# Fitting a helical minibinder to an acetyltransferase

How should a small protein cover a surface where aromatic rings and greasy side chains lie among acids and bases? Charged groups need partners, while nonpolar patches favor cover from water. That was the problem posed by our target, ribosomal protein S18-alanine N-acetyltransferase from Megasphaera.

The target sequence was: MSVTIRRAVLQDLPDIIAIEEASFSSPWSHQSLRAEFDNRVARYYVLEGDDGTVAAYADLWLIADEGQLANIAVHPSARGLGYGETLLRTAMEALFHDGCRSVFLEVRLSNAAAIALYEKLGYEKTAIRKGYYSQPVEDAYIMNCTKENYRWLSHLL

The starting binder, 69 residues long, was: MILSKEEQEELYLELLKEARHIRRKLYGEEDKDKIEKIEKIMIEIVEEFLDDENDIEEFKRNLEKIFYR

Here is the predicted structure of the unmutated complex.
Amino acid sequence: MSVTIRRAVLQDLPDIIAIEEASFSSPWSHQSLRAEFDNRVARYYVLEGDDGTVAAYADLWLIADEGQLANIAVHPSARGLGYGETLLRTAMEALFHDGCRSVFLEVRLSNAAAIALYEKLGYEKTAIRKGYYSQPVEDAYIMNCTKENYRWLSHLL
Amino acid sequence: MILSKEEQEELYLELLKEARHIRRKLYGEEDKDKIEKIEKIMIEIVEEFLDDENDIEEFKRNLEKIFYR
Repeated sequence: MSVTIRRAVLQDLPDIIAIEEASFSSPWSHQSLRAEFDNRVARYYVLEGDDGTVAAYADLWLIADEGQLANIAVHPSARGLGYGETLLRTAMEALFHDGCRSVFLEVRLSNAAAIALYEKLGYEKTAIRKGYYSQPVEDAYIMNCTKENYRWLSHLL
Repeated sequence: MILSKEEQEELYLELLKEARHIRRKLYGEEDKDKIEKIEKIMIEIVEEFLDDENDIEEFKRNLEKIFYR
């Protein structure tokens, strides 16, 4: 049993769109998702599940020495299989090897599962921003994971 | 005044990094006018100092994602 994580290619765009629309109430436009393939700061990854279908994608940015988790989504039918963690680890470790010193993200206070995953990886809450999200209105944690604080898989095992 | 290609790349990245820092501080509805003013200033800078129109358009798209995602 194995999953494949690889850089996304343009042929993955329909699957990325499908996952995006299934995962978010305010998805990015098709044009915006397409444009990320040509974006110098963006790092698109896909995870192919056991059956070879694209089950998750991640979009991370590297801006100078600073990373940003721009988006990560696992198709609802594929949740609970550890795909989100595996994908995020692969993508973040690639950023750290590329000179990234830390990765920021924003997350809804209510997203307990995501927060738990991020803390497992070495993210720390650095701020709370009231009313940061809309539709519905909700506060956000701002979280950061430095290269030094990141919980490398080899270190944990 | 002409920047080298390396200096243009550095300007592009440093402005986006600063946009991310600004957005983490100015994210509320009451800050919308400030964000719009800062956006205009950053666009004017890249339009003046970047030579490649594709780079300028890419910067604008990234700035929009940062400020209005």

All structures and binding effects here were computed, so however plausible, they remain predictions. Each mutant was made from, and compared with, the best design so far, which we'll call the template.

## 1. Lys5Glu

Lys5, in the binder's first helix, had no lasting contact with the target. Once Lys5Glu was introduced, the binder was predicted to be neither tighter nor weaker. Glutamate found no partner either, which probably explains the indifference to charge.

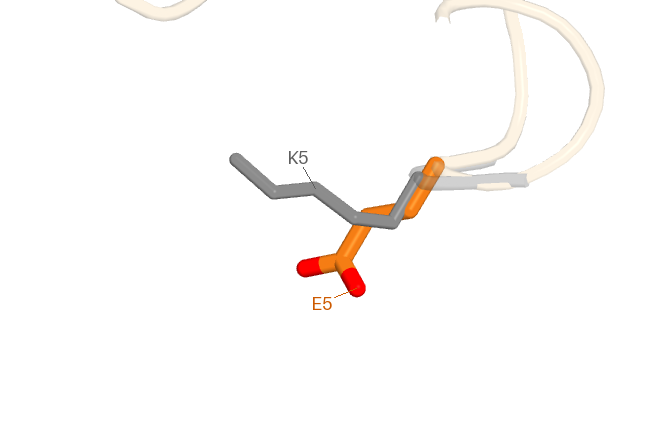
Lys5Glu is shown with the old side chain gray and the new one orange; target residues, blue in these close-ups, are too distant to appear. Here and below, any dashes link polar atoms that lie close in one sampled model; the text counts only contacts that most of the models share.

## 2. Tyr27Trp

The binder's Tyr27, in the loop after the first helix, rested against target Arg129 and Tyr132. After Tyr27Trp, predicted affinity stayed level with the template's. The larger ring kept only Arg129, and binder Arg24 lost its hydrogen bond to target Gln68. Extra bulk apparently bought nothing.

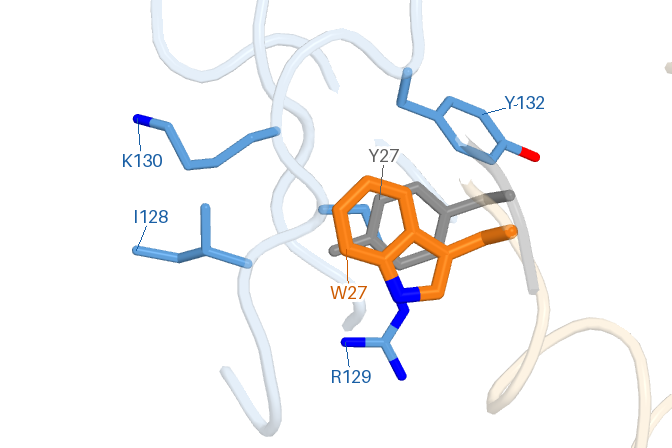
Tyr27Trp is shown with target Ile128, Arg129, Lys130 and Tyr132.

## 3. Glu14Thr

Glu14, in the binder's first helix, just grazed target Ala64. Carrying Glu14Thr, the binder was expected to attach about as firmly. Threonine made no persistent contact, but there had been little to lose.

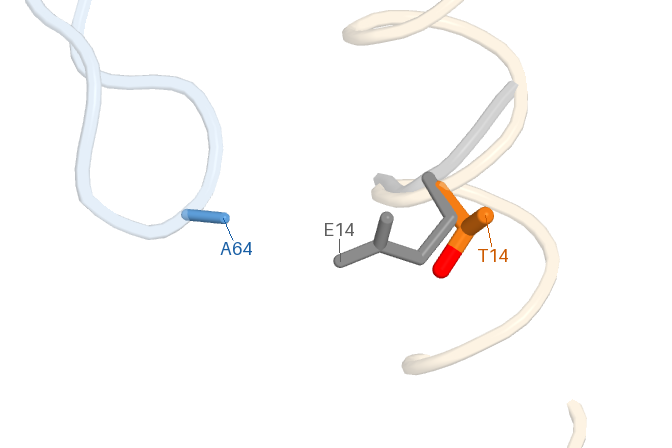
Glu14Thr is shown with target Ala64.

## 4. Tyr12Glu, Leu16Lys and Glu58Arg

In the binder's first helix, Tyr12 lay against target Arg40 and Leu16 against target Ile63. Glu58, in its third helix, packed against target Asn39 and Arg40, forming a salt bridge and a backbone hydrogen bond with the latter.

The modelled interface after these changes was far less stable, and no reliable binding arrangement emerged. Placing charges at packing positions and facing arginine with arginine could both have hurt, but their effects could not be separated.

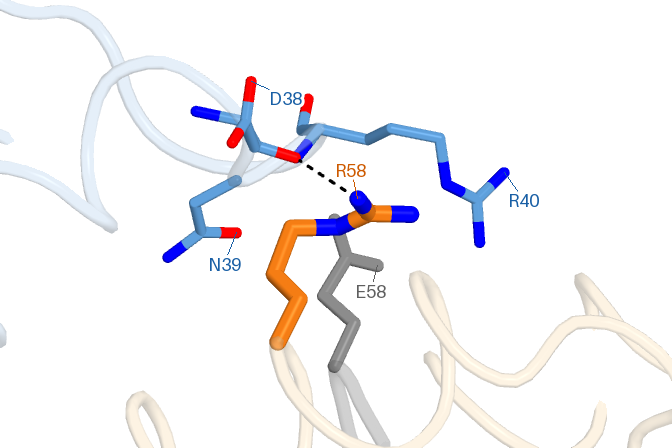
Glu58Arg is shown with target Asp38, Asn39 and Arg40.

## 5. Tyr27Gly

The template still had Tyr27 leaning on target Arg129 and Tyr132. Once Tyr27Gly was introduced, the design became a tighter binder by prediction, and the new template.

Glycine only brushed target Lys130, Gly131 and Tyr132, but other binder residues gained packing: Lys17 against target Glu66, Arg23 against Tyr132, and Arg24 against Ile142. Removing the ring, or freeing the loop's backbone, may have let the helix settle closer, which tryptophan would not have allowed.

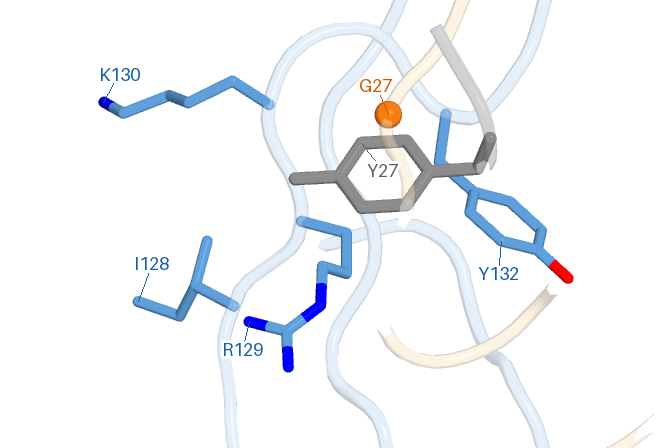
Tyr27Gly is shown with target Ile128, Arg129, Lys130 and Tyr132.

## 6. Arg20Leu

Arg20, in the binder's first helix, packed against and hydrogen-bonded to target Gln68 and formed a salt bridge with Glu106. After Arg20Leu, the binder showed a gain in predicted affinity, and we carried the change forward.

Leucine gave up the polar bonds and nestled against target Trp61 and Gln68, while binder Asn62 lost its packing on Trp61. A compact nonpolar group probably suited this spot better than a charge that was costly to strip of water.

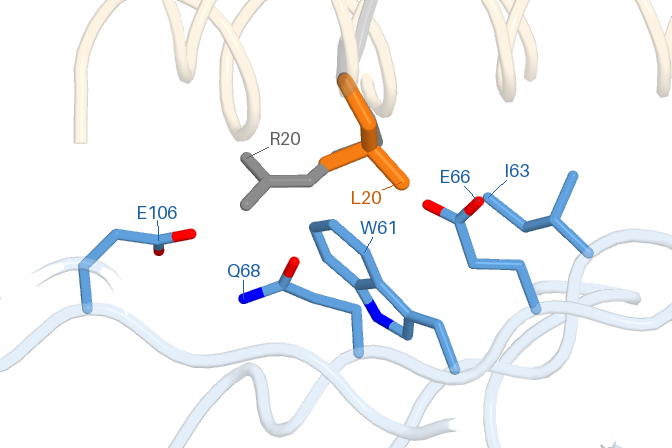
Arg20Leu is shown with target Trp61, Ile63, Glu66, Gln68 and Glu106.

## 7. Glu9Gln, Lys25Asp and Glu58Tyr

The binder's Glu9 and Glu58 both formed salt bridges with target Arg40, while Lys25, ending the first helix, skimmed target Arg129. Carrying all three changes, the binder was predicted to attach far less firmly.

Gln9 hydrogen-bonded to Arg40, Asp25 paired with Arg129, and Tyr58 turned to target Ala35 and Asp38. Binder Arg23 gained a bond to the backbone of target Tyr132, while Lys17 lost its packing on target Glu66. The new contacts perhaps could not repay the loss of acids around Arg40, though no change was tested alone.

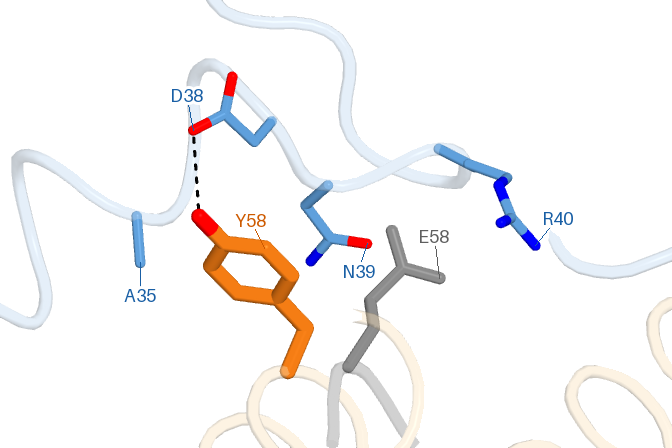
Glu58Tyr is shown with target Ala35, Asp38, Asn39 and Arg40.

## 8. Tyr12Gln, Leu16Glu and Lys25His

The binder's Tyr12 covered target Arg40, Leu16 lay on Val41 and Ile63, and Lys25 grazed Arg129. With these three changes, the computed interface was much less stable.

Gln12 scarcely reached Arg40, Glu16 kept only Ile63, and His25 stayed marginal. Binder Asp55 also lost its salt bridge to Arg40, and Lys17 its packing on target Glu66. As in the fourth mutant, polar replacements at 12 and 16 were plausible culprits, without either being singled out.

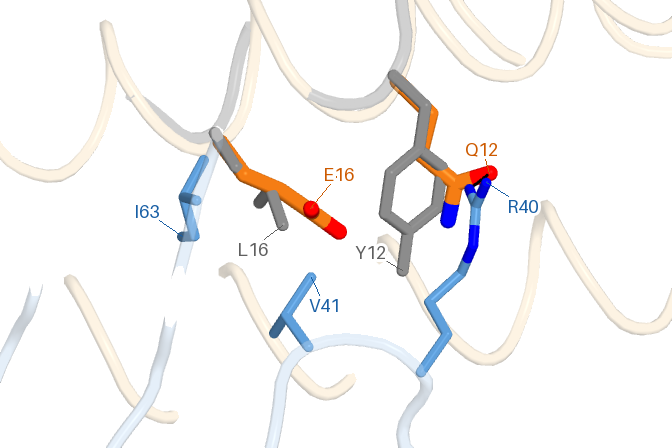
Leu16Glu and Tyr12Gln are shown with target Arg40, Val41 and Ile63.

## 9. Tyr12Phe

Again, the binder's Tyr12 lay against target Arg40. Once Tyr12Phe was introduced, predicted binding was neither tighter nor weaker, so the template stayed. Phenylalanine packed against the same arginine, suggesting that the hydroxyl was dispensable.

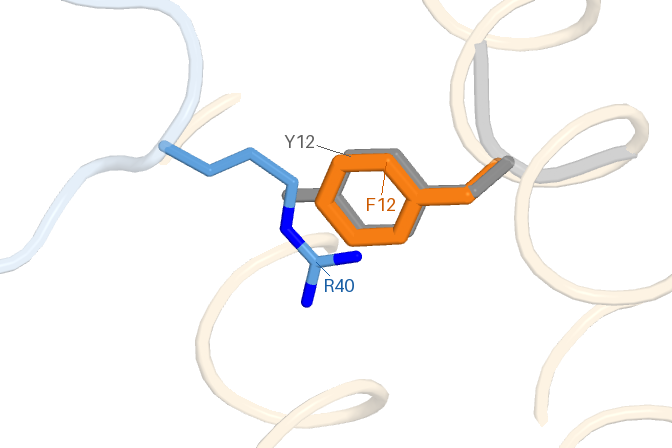
Tyr12Phe is shown with target Arg40.

## 10. Lys25Ala

The binder's Lys25 made only glancing contact with target Arg129. After Lys25Ala, computed affinity roughly matched the template's. Ala25 made a backbone hydrogen bond with Arg129, an interaction that needed no long side chain.

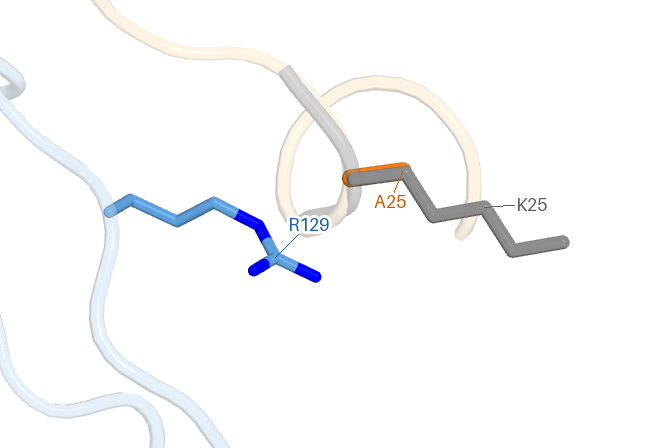
Lys25Ala is shown with target Arg129.

## 11. Leu20Pro

The binder's Leu20 sat against target Trp61 and Gln68. Carrying Leu20Pro, the binder was expected to hold on far less firmly.

Proline hardly touched Gln68. Binder Leu13 and Lys17 lost their packing on target Ile63 and Glu66, although binder His21 and Arg69 gained some. Lacking a backbone amide hydrogen, proline probably distorted the helix as well as removing leucine's cover.

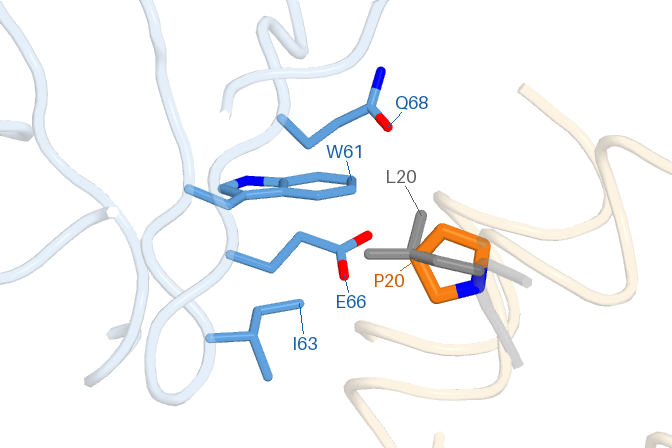
Leu20Pro is shown with target Trp61, Ile63, Glu66 and Gln68.

## 12. Arg69Gln

Arg69, the binder's terminal residue, formed a salt bridge with target Glu106. The modelled interface after Arg69Gln was about as stable as before. Glutamine packed against and hydrogen-bonded to target Trp28 instead, and several other contacts shifted. The gains and losses may simply have balanced.

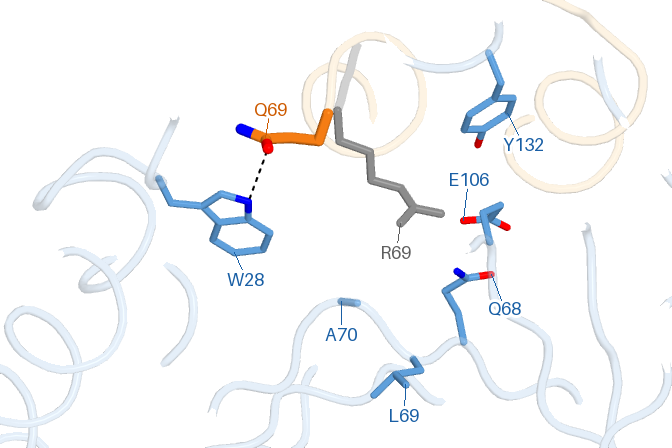
Arg69Gln is shown with target Trp28, Gln68, Leu69, Ala70, Glu106 and Tyr132.

## 13. Tyr12Phe, Lys34Leu and Lys65Ile

The binder's Tyr12 rested on target Arg40, and Lys34, in the second helix, had no regular target contact. Lys65, in the third, lay across target Trp28 and Trp61, with a salt bridge to Glu36 and a hydrogen bond to the Ser32 backbone.

Once these changes were introduced, the design was predicted to bind more tightly, and it became the template. Phe12 kept Arg40, Leu34 stayed clear of the target, and Ile65 retained both tryptophans without the polar bonds. Binder Asn62 and Arg69 gained packing on Trp61 and Trp28 respectively, with Arg69 leaving target Glu106.

Tyr12Phe alone had been neutral. Nonpolar cover for the tryptophans was an attractive explanation, but Leu34 could have contributed through the binder's own fold.

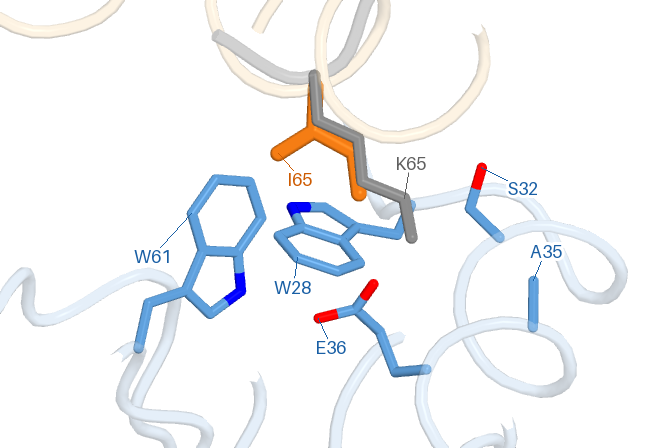
Lys65Ile is shown with target Trp28, Ser32, Ala35, Glu36 and Trp61.

## 14. Lys25Ile, Leu26Trp and Arg61Tyr

The binder's Lys25 now made a backbone hydrogen bond with target Arg129, and Leu26, in the loop, brushed Arg129 and Tyr132. Binder Arg61, in the third helix, touched target Ala35. After these changes, predicted affinity fell below the template's.

Ile25 kept the bond, Trp26 only grazed Arg129, and Tyr61 added hydrogen bonds to target Ser32 and Glu36. However, binder Gly28 lost its backbone bond to target Lys130, Leu16 left target Val41, and Asn62 left target Trp61. The added bulk may have shifted the binder, though no single change could be blamed.

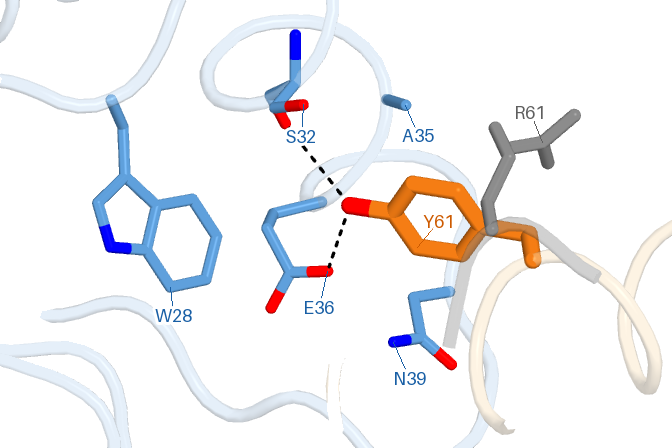
Arg61Tyr is shown with target Trp28, Ser32, Ala35, Glu36 and Asn39.

## 15. Asn62Val

Asn62, in the binder's third helix, hydrogen-bonded to target Asn39 and packed against Trp61. Carrying Asn62Val, the binder was predicted to attach much less firmly.

Valine merely lay against Asn39, and binder Leu16 lost target Val41, though Leu20 and Arg69 gained contacts. Valine could not replace the amide's hydrogen bond, and its branched shape may have suited the helix poorly.

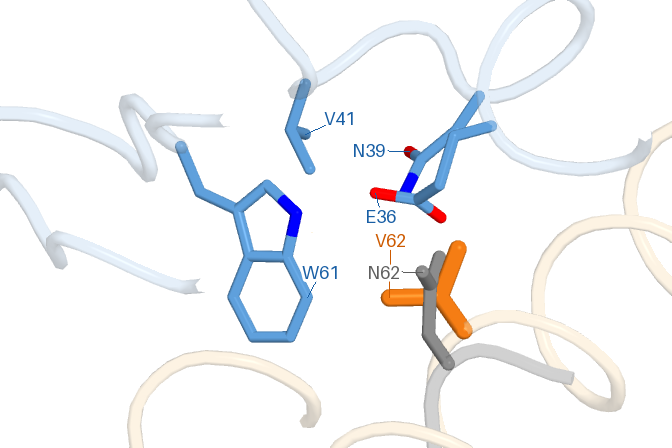
Asn62Val is shown with target Glu36, Asn39, Val41 and Trp61.

## 16. Leu20Phe

In this template, the binder's Leu20 packed against target Gln68. The computed interface after Leu20Phe was less stable. Phenylalanine reached target Trp61 and Ile63 as well as Gln68, so contacts alone did not explain the loss. Perhaps the rigid ring fitted less comfortably than leucine.

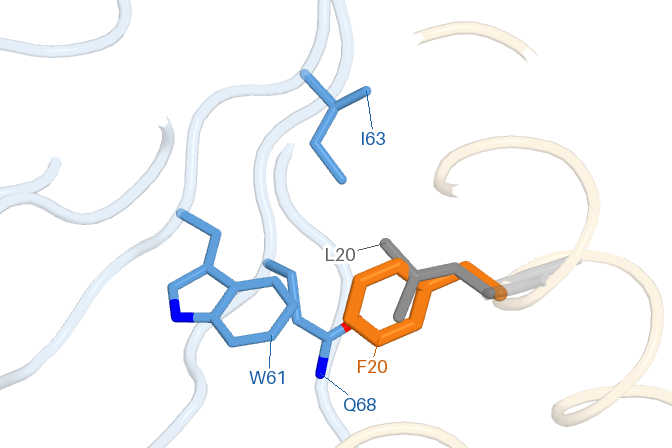
Leu20Phe is shown with target Trp61, Ile63 and Gln68.

## 17. Phe49Tyr

Phe49, in the binder's second helix, made no sustained target contact. Once Phe49Tyr was introduced, the binder was expected to be neither tighter nor weaker. Tyrosine also stayed clear. Binder Arg69 regained its bridge to target Glu106 and Lys25 lost its bond to target Arg129, with no evident net effect.

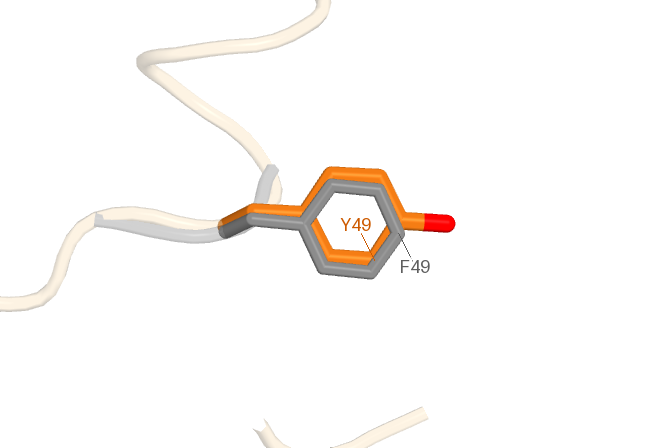
Phe49Tyr is shown with no target residue near enough to draw.

## What this target asked of a binder

The best design was mutant 13, carrying Tyr12Phe, Arg20Leu, Tyr27Gly, Lys34Leu and Lys65Ile. Its predicted binding was far better than the starting design's, with a confidently modelled interface.

Its sequence was: MILSKEEQEELFLELLKEALHIRRKLGGEEDKDLIEKIEKIMIEIVEEFLDDENDIEEFKRNLEIIFYR

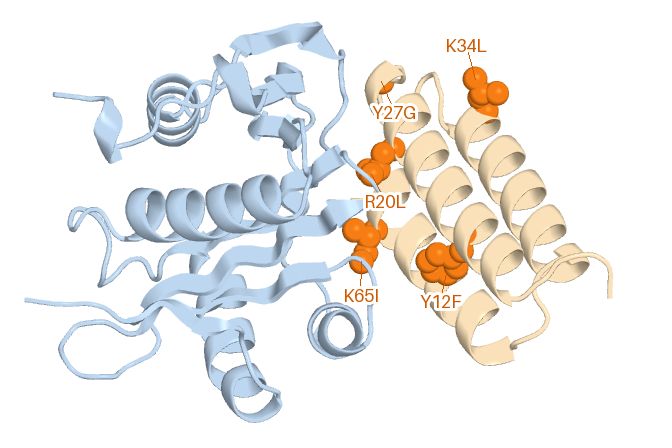
The final complex is shown with the target pale blue, the binder pale orange and the changed side chains as orange spheres.

The predictions favored surrounding target Arg40 with acids at binder positions 9, 55 and 58 and an aromatic ring at 12, with leucines at 13 and 16 covering target Ile63 and Val41. That evidence came largely from combined changes and modelled contacts. Binder Arg24, never varied, paired with target Glu66 and Glu106, and Lys17 with target Asp65.

Single changes spoke more clearly, favoring leucine at binder position 20, glycine at 27, and asparagine at 62 facing target Asn39. The best design also placed binder Ile65 and Ile66 against the target's tryptophan patch.

The predictions argued against proline or phenylalanine at 20, valine at 62 and, less decisively, polar residues at 12 and 16 or losing the acids around target Arg40. Throughout, a suitable side chain seemed to matter more than additional contacts.